Sequence variants of a minibinder against an Impact N-terminal domain-containing protein

The target is an Impact N-terminal domain-containing protein from Bacillota.

Target sequence: MPKLKNDIEHSIEIKKSKFITYLHKTSSEEEAKEFLKLVRKAHPDARHACTAMVIGSVVRSNDDGEPAGTAGHPMLDVLLGAQMNDILAVVVRYFGGTLLGKGGLVRAYSSSVRLALEQATLVDELVLKKYRILFDYSLIGKLDAFFKIRNIEVIEKQYEEQVIYYFCSKEDISTLLKETTSGNIEIEYLEDVICEAELVLNGG

Starting binder sequence: MMTIEELDELYRSTYNRLSEIGMALVEMLDEADEEGAPEEDVNFIDELLQMYFGARFALFMLYIRIRAFIRRWDERNR

Folding the sequences together gives this model.
Amino acid sequence: MPKLKNDIEHSIEIKKSKFITYLHKTSSEEEAKEFLKLVRKAHPDARHACTAMVIGSVVRSNDDGEPAGTAGHPMLDVLLGAQMNDILAVVVRYFGGTLLGKGGLVRAYSSSVRLALEQATLVDELVLKKYRILFDYSLIGKLDAFFKIRNIEVIEKQYEEQVIYYFCSKEDISTLLKETTSGNIEIEYLEDVICEAELVLNGG
Amino acid sequence: MMTIEELDELYRSTYNRLSEIGMALVEMLDEADEEGAPEEDVNFIDELLQMYFGARFALFMLYIRIRAFIRRWDERNR
Repeated sequence: MPKLKNDIEHSIEIKKSKFITYLHKTSSEEEAKEFLKLVRKAHPDARHACTAMVIGSVVRSNDDGEPAGTAGHPMLDVLLGAQMNDILAVVVRYFGGTLLGKGGLVRAYSSSVRLALEQATLVDELVLKKYRILFDYSLIGKLDAFFKIRNIEVIEKQYEEQVIYYFCSKEDISTLLKETTSGNIEIEYLEDVICEAELVLNGG
Repeated sequence: MMTIEELDELYRSTYNRLSEIGMALVEMLDEADEEGAPEEDVNFIDELLQMYFGARFALFMLYIRIRAFIRRWDERNR
């Protein structure tokens, strides 16, 4: 499920009312509440700081004094439709002198979050396996070619009595490494590593 | 067994189709307000809109639970 790469601030105007949207990356409901306090402090004259969040198993929204169902639910609906996780959305509204009606408010809060998301860079989390390998100097060229062909980045290289490489891979390539080196390699699985990768625009 | 990718796409297409109903309900609410419809009618459309948001939430919760099951299945049957 996608997450924000970076926080976003975006504003729109509808019938002279200004809607300021904050999209905040967070994995903690407690941290989300602290961010909301900062937004309220930055907007002391605003009547409403409406929220929607999807953080792990926490799925919540709040109208913060807007008519029931006109702010929080529309905002949350956009997050759920985008399959977002680890996100808090806050929308602050400044009334501009023209009433929007309930339908207008629903549309305005939904659009505020949707348009802010369109400005965002999204990432996915990948789980990779980290390995350490030891081999003789004579194999450097062969293994460098092996990793280049498979588009695997070597994270760290150490040149001791033997060569030591650290790398991460999505798949277990231990058998391929042994075949390539005729078994003249020591391979150690170390741990699982979580990393973030930007979502690819041309996915299927 | 259905893949996570197949489920994610099925959810997205179902979400998009359901959103058409939500858009229609918002348009109905706007029209009722503009024409000065009786408060009773406006309240009923608002009730329908709340039911719609409930349906969207239920769809998401179902999707998440199916997704979790597929992951567990794939891990056990590797």

Every structure and outcome here reflects how a predictive model sees the interface, and none is a laboratory measurement.

Trial 1. L49->D, in binder helix 2, is disfavored by the calculation and is not kept. The leucine rests against target V106, whereas the aspartate variant cannot be placed reliably on the target. A charged group probably suits this hydrophobic contact poorly, since it would shed water without gaining a polar partner.

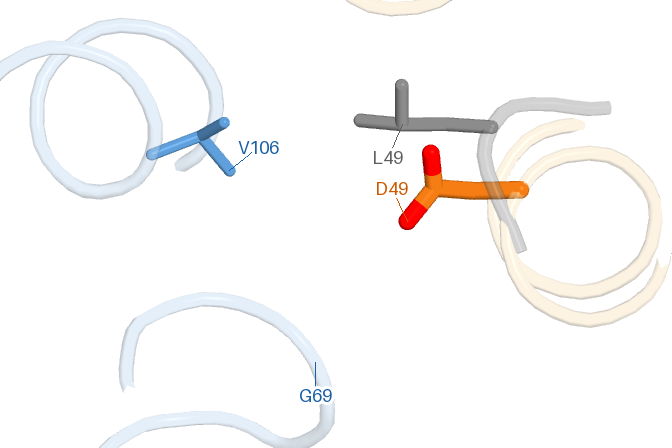
L49->D, with the old side chain in gray, the new one in orange, and target G69 and V106 in blue. Dashes in these pictures mark polar contacts in a single prediction; the discussion ignores those that don't recur across predictions.

Trial 2. F53->M, also in helix 2, is predicted to bind more weakly, so F53 stays. Its ring lies across H73, P74 and D77 on a target helix, and with methionine the binding geometry becomes uncertain. A flexible chain may be a poor substitute for a broad, rigid ring, although both are hydrophobic.

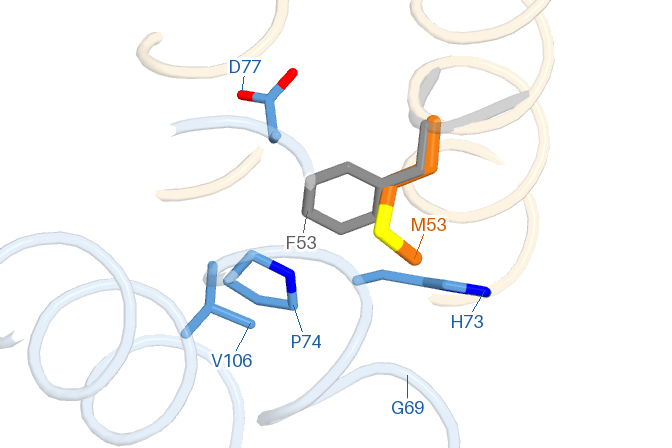
F53->M, with the variant laid onto the parent's pose, beside target H73, P74 and D77.

Trial 3. D33->E, in helix 1, is expected to help and enters the parent sequence. The aspartate only grazes target G101, K102 and G103. Glutamate settles against G101 and K102 and hydrogen-bonds to the backbone of K102 and G103. Its extra methylene apparently brings the carboxylate within reach of the start of a target helix, where backbone amides often lack partners.

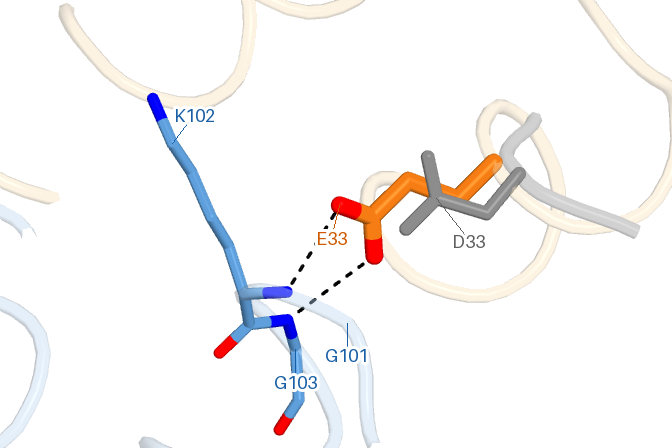
D33->E beside target G101, K102 and G103.

Trial 4. Y15->L, in helix 1, is strongly disfavored by the calculation and is dropped. Tyrosine hydrogen-bonds to the backbone of target D77 and covers G81, while the leucine variant has no dependable placement. Glycine leaves a flat patch on a helix, which a ring probably covers better than a shorter, branched side chain.

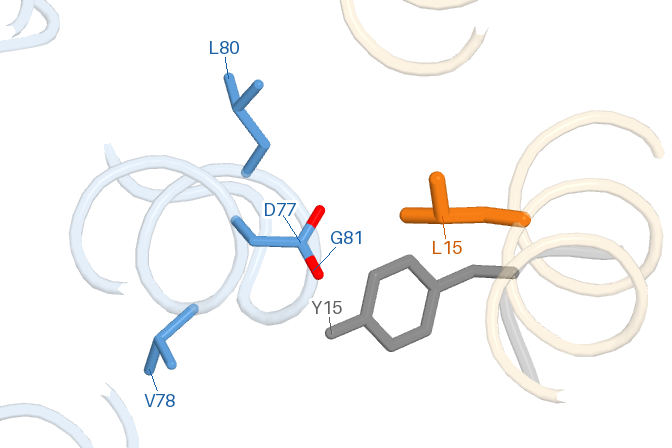
Y15->L beside target D77, V78, L80 and G81.

Trial 5. R56->V, in helix 2, is predicted to bind much more tightly and is carried forward. Arginine's salt bridge with target D77 gives way to a nonpolar contact with target L80. Elsewhere, binder E5 gains a salt bridge with target K170, and binder Y63 meets target M1. A compact hydrophobic residue seems to fit here better than a long charged one, even one with a partner.

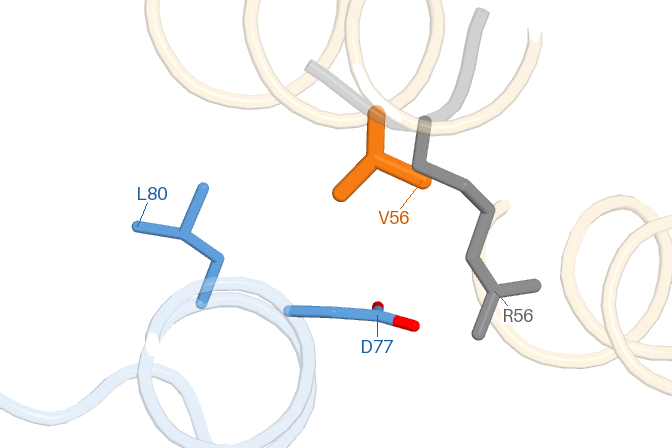
R56->V beside target D77 and L80.

Trial 6. R67->L, in helix 2, is expected to hurt badly, and the parent sequence keeps R67. The arginine lies against target M1, and the leucine variant yields no trustworthy arrangement of the complex. Arginine's reach may matter, but this contact alone does not explain so large an effect.

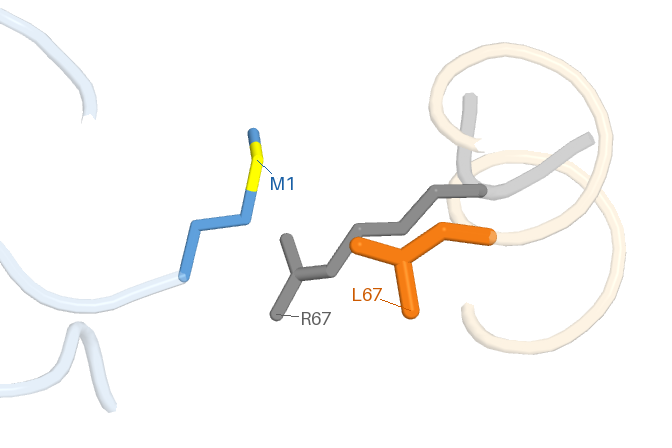
R67->L beside target M1.

Trial 7. R12->Y, in helix 1, is predicted to bind much more weakly and is discarded. Arginine only brushes target Q83 and G204, and tyrosine is similarly marginal at G81 and Q83. Binder V26 gains contact with target G103, while binder E5 loses its salt bridge to target K170. That loss may contribute, but the local contacts do not account for the penalty.

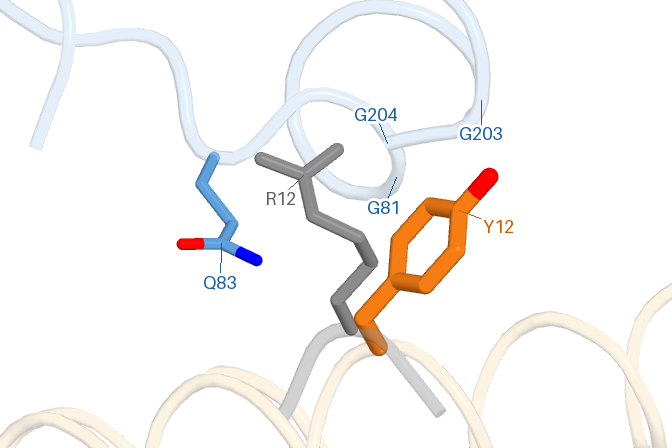
R12->Y beside target G81, Q83, G203 and G204.

Trial 8. E5->D, in helix 1, is disfavored by the calculation, so E5 remains. Glutamate pairs with target K170, whereas aspartate, probably too short, holds no lasting contact. Binder R78 also loses its hydrogen bond and packing with target Y189, although binder Y15 gains a hydrogen bond to the backbone of target D77.

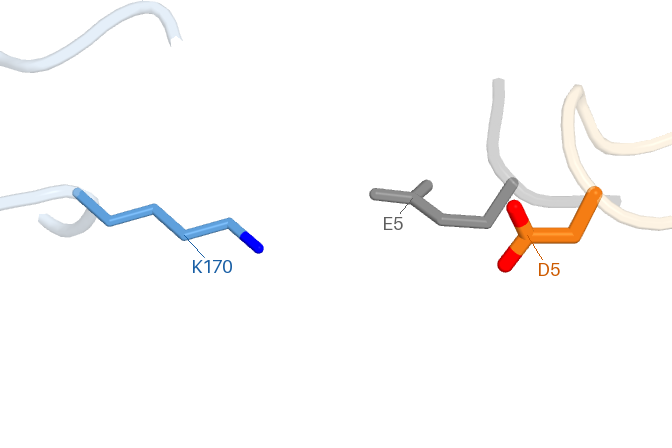
E5->D beside target K170.

Trial 9. D46->F, in helix 2, is favored by the calculation and joins the parent sequence. Aspartate forms a salt bridge with target K102, while phenylalanine lies against that lysine and the target loop of A68, G69 and T70. Binder N43 gains a hydrogen bond to K102, and binder Y52 comes against target D77. Burying nonpolar surface plausibly outweighs the lost charge pair.

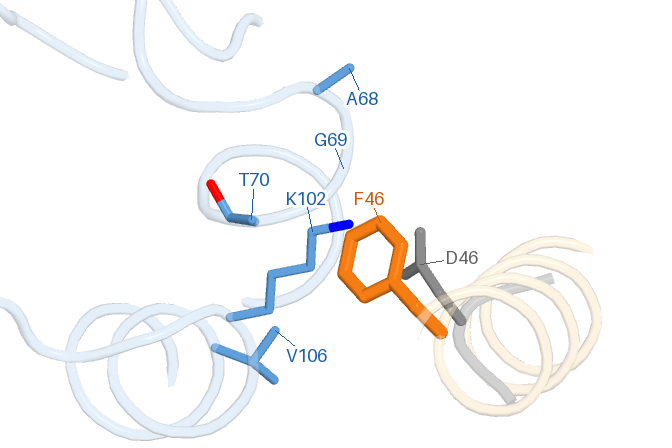
D46->F beside target A68, G69, T70 and K102.

Trial 10. Y15->F leaves the prediction about the same, and the parent sequence retains tyrosine. Phenylalanine gives up the hydrogen bond to target D77 but still covers D77 and G81. Together with trial 4, this suggests that the ring matters more than the hydroxyl.

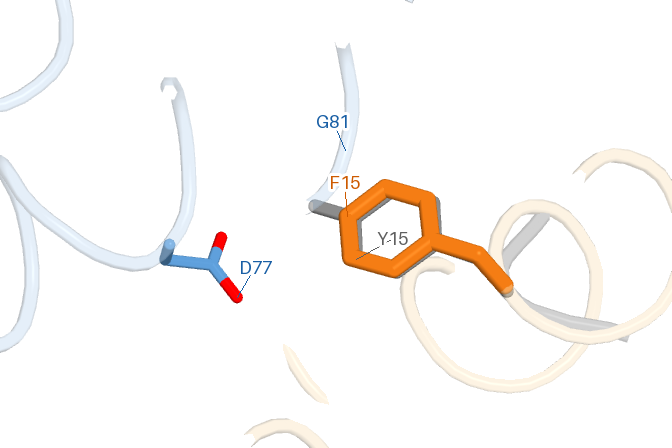
Y15->F beside target D77 and G81.

Trial 11. V56->Y is expected to hurt greatly, so valine stays. Valine touches target L80, whereas tyrosine spreads over D77, L80 and G81 and hydrogen-bonds to the G81 backbone. However, binder Y15 and Y52 lose their hydrogen bonds to target D77, and Y15 its packing there. The bulky ring probably crowds its neighbors, consistent with valine also outperforming arginine.

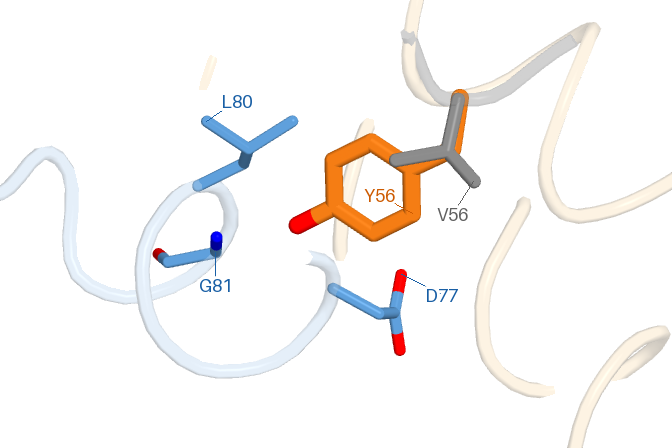
V56->Y beside target D77, L80 and G81.

Trial 12. N43->W, in helix 2, is roughly neutral in the calculation and is not adopted. Asparagine hydrogen-bonds to target K102, and tryptophan leans against the same lysine instead. The two interactions may be of similar value, or the position may contribute little.

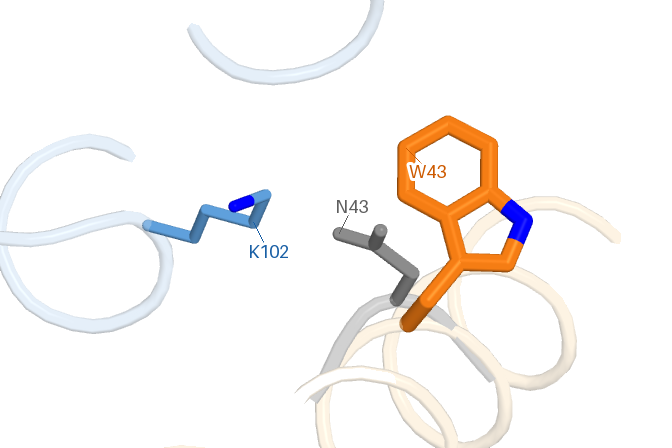
N43->W beside target K102.

Trial 13. Y15->L, now in a parent sequence carrying V56 and F46, is predicted to bind more weakly and is again dropped. Leucine loses tyrosine's hold on target D77 and only skims L80 and G81. Binder D8, Y11 and R12 lose hydrogen bonds to target L80 or Q83. New packing, of binder R12 with target Q83 and binder F57 with target H73 and L76, apparently fails to compensate.

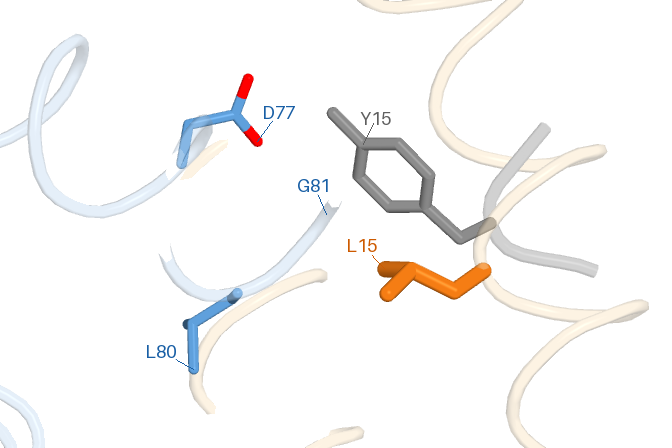
Y15->L beside target D77, L80 and G81.

Trial 14. F46->M is predicted to bind about equally well, and F46 is retained. Methionine keeps the contact with target K102 but not those with A68, G69 and T70, and binder R78 loses a salt bridge with target D192. The gain in trial 9 may therefore owe more to replacing aspartate with a nonpolar residue than to covering the loop.

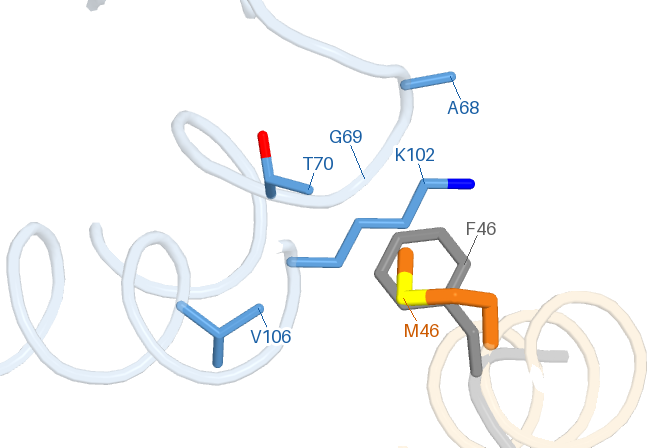
F46->M beside target A68, G69, T70 and K102.

Trial 15. A58->S, in helix 2, is expected neither to help nor to hurt and is not kept. Neither residue makes a persistent contact with the target, which probably explains why the added hydroxyl is tolerated.

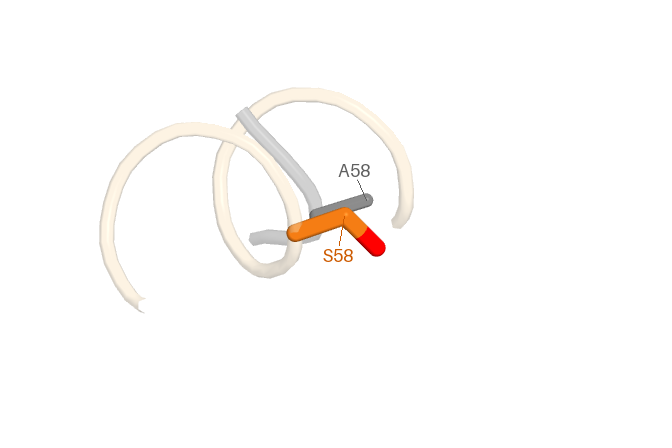
A58->S, with no target residue close enough to be drawn.

Trial 16. D8->E, in helix 1, makes little difference to the calculation, so D8 stays. A hydrogen bond to target Q83 is present with either residue, through backbone in the aspartate's case, although binder Y15 loses its packing against target D77. Unlike at position 33, extra length seems unnecessary because the partner is already within reach.

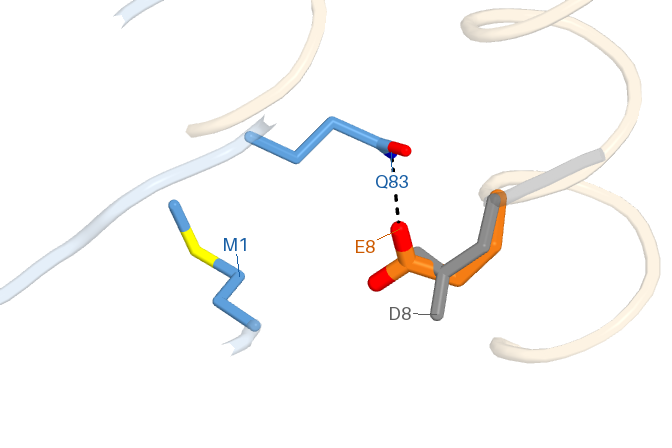
D8->E beside target M1 and Q83.

Trial 17. F60->Y, in helix 2, leaves predicted binding essentially unchanged, and the parent sequence stands. Both rings sit among target M1, V54, V59 and L80. This hydrophobic patch appears to accommodate the hydroxyl without gaining anything from it.

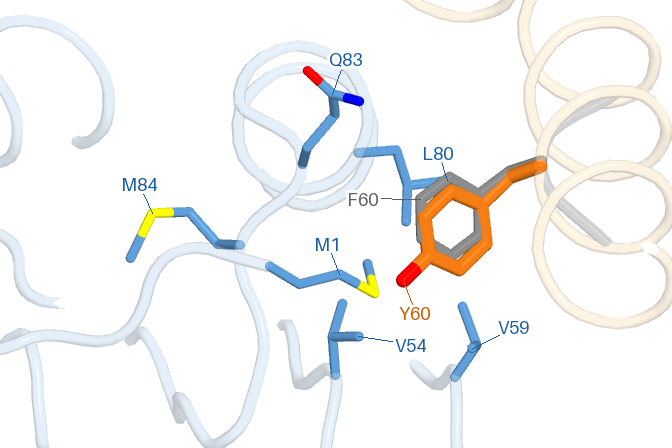
F60->Y beside target M1, V54, V59 and L80.

The best design overall carries D33->E/D46->F/R56->V. It is predicted to bind much more tightly than the starting binder, and its interface is modelled with confidence.

Final binder sequence: MMTIEELDELYRSTYNRLSEIGMALVEMLDEAEEEGAPEEDVNFIFELLQMYFGAVFALFMLYIRIRAFIRRWDERNR

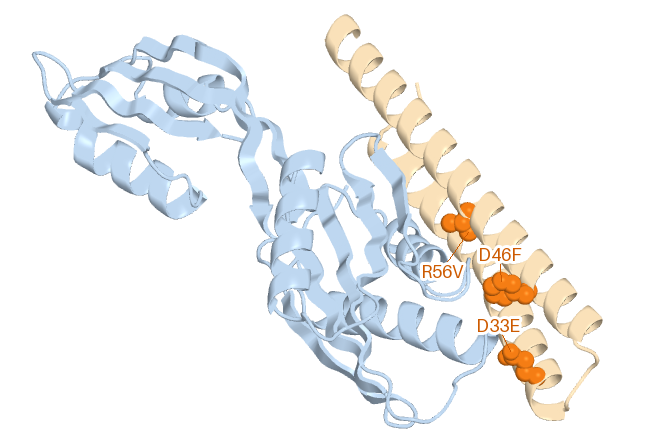
The whole final complex, with the target in pale blue, the binder in pale orange and the side chains that differ from the start as orange spheres.

Against this target, the predictions favor a binder that covers the helix bearing target H73, D77, L80 and G81 with aromatic rings at binder positions 15 and 53 and a compact hydrophobic residue, valine, at 56. Phenylalanine or tyrosine serves at 15, and also at 60, which faces the patch of target M1, V54, V59 and L80. Around target K102 and V106, they favor a binder with leucine at 49, phenylalanine or methionine at 46, and a glutamate at 33 long enough to reach the target backbone. Binder E5, R12 and R67 are each preferred to the one replacement tried, for less certain reasons, while positions 8, 43 and 58 tolerate the changes made there.

The predictions argue against aspartate at binder positions 5, 33, 46 and 49, against giving up the rings at 15 and 53, and against a long or bulky residue at 56. Fit appears to count for more than added contacts: nonpolar residues outperform salt bridges at 46 and 56, and a larger side chain can be costly when its neighbors lose their own interactions.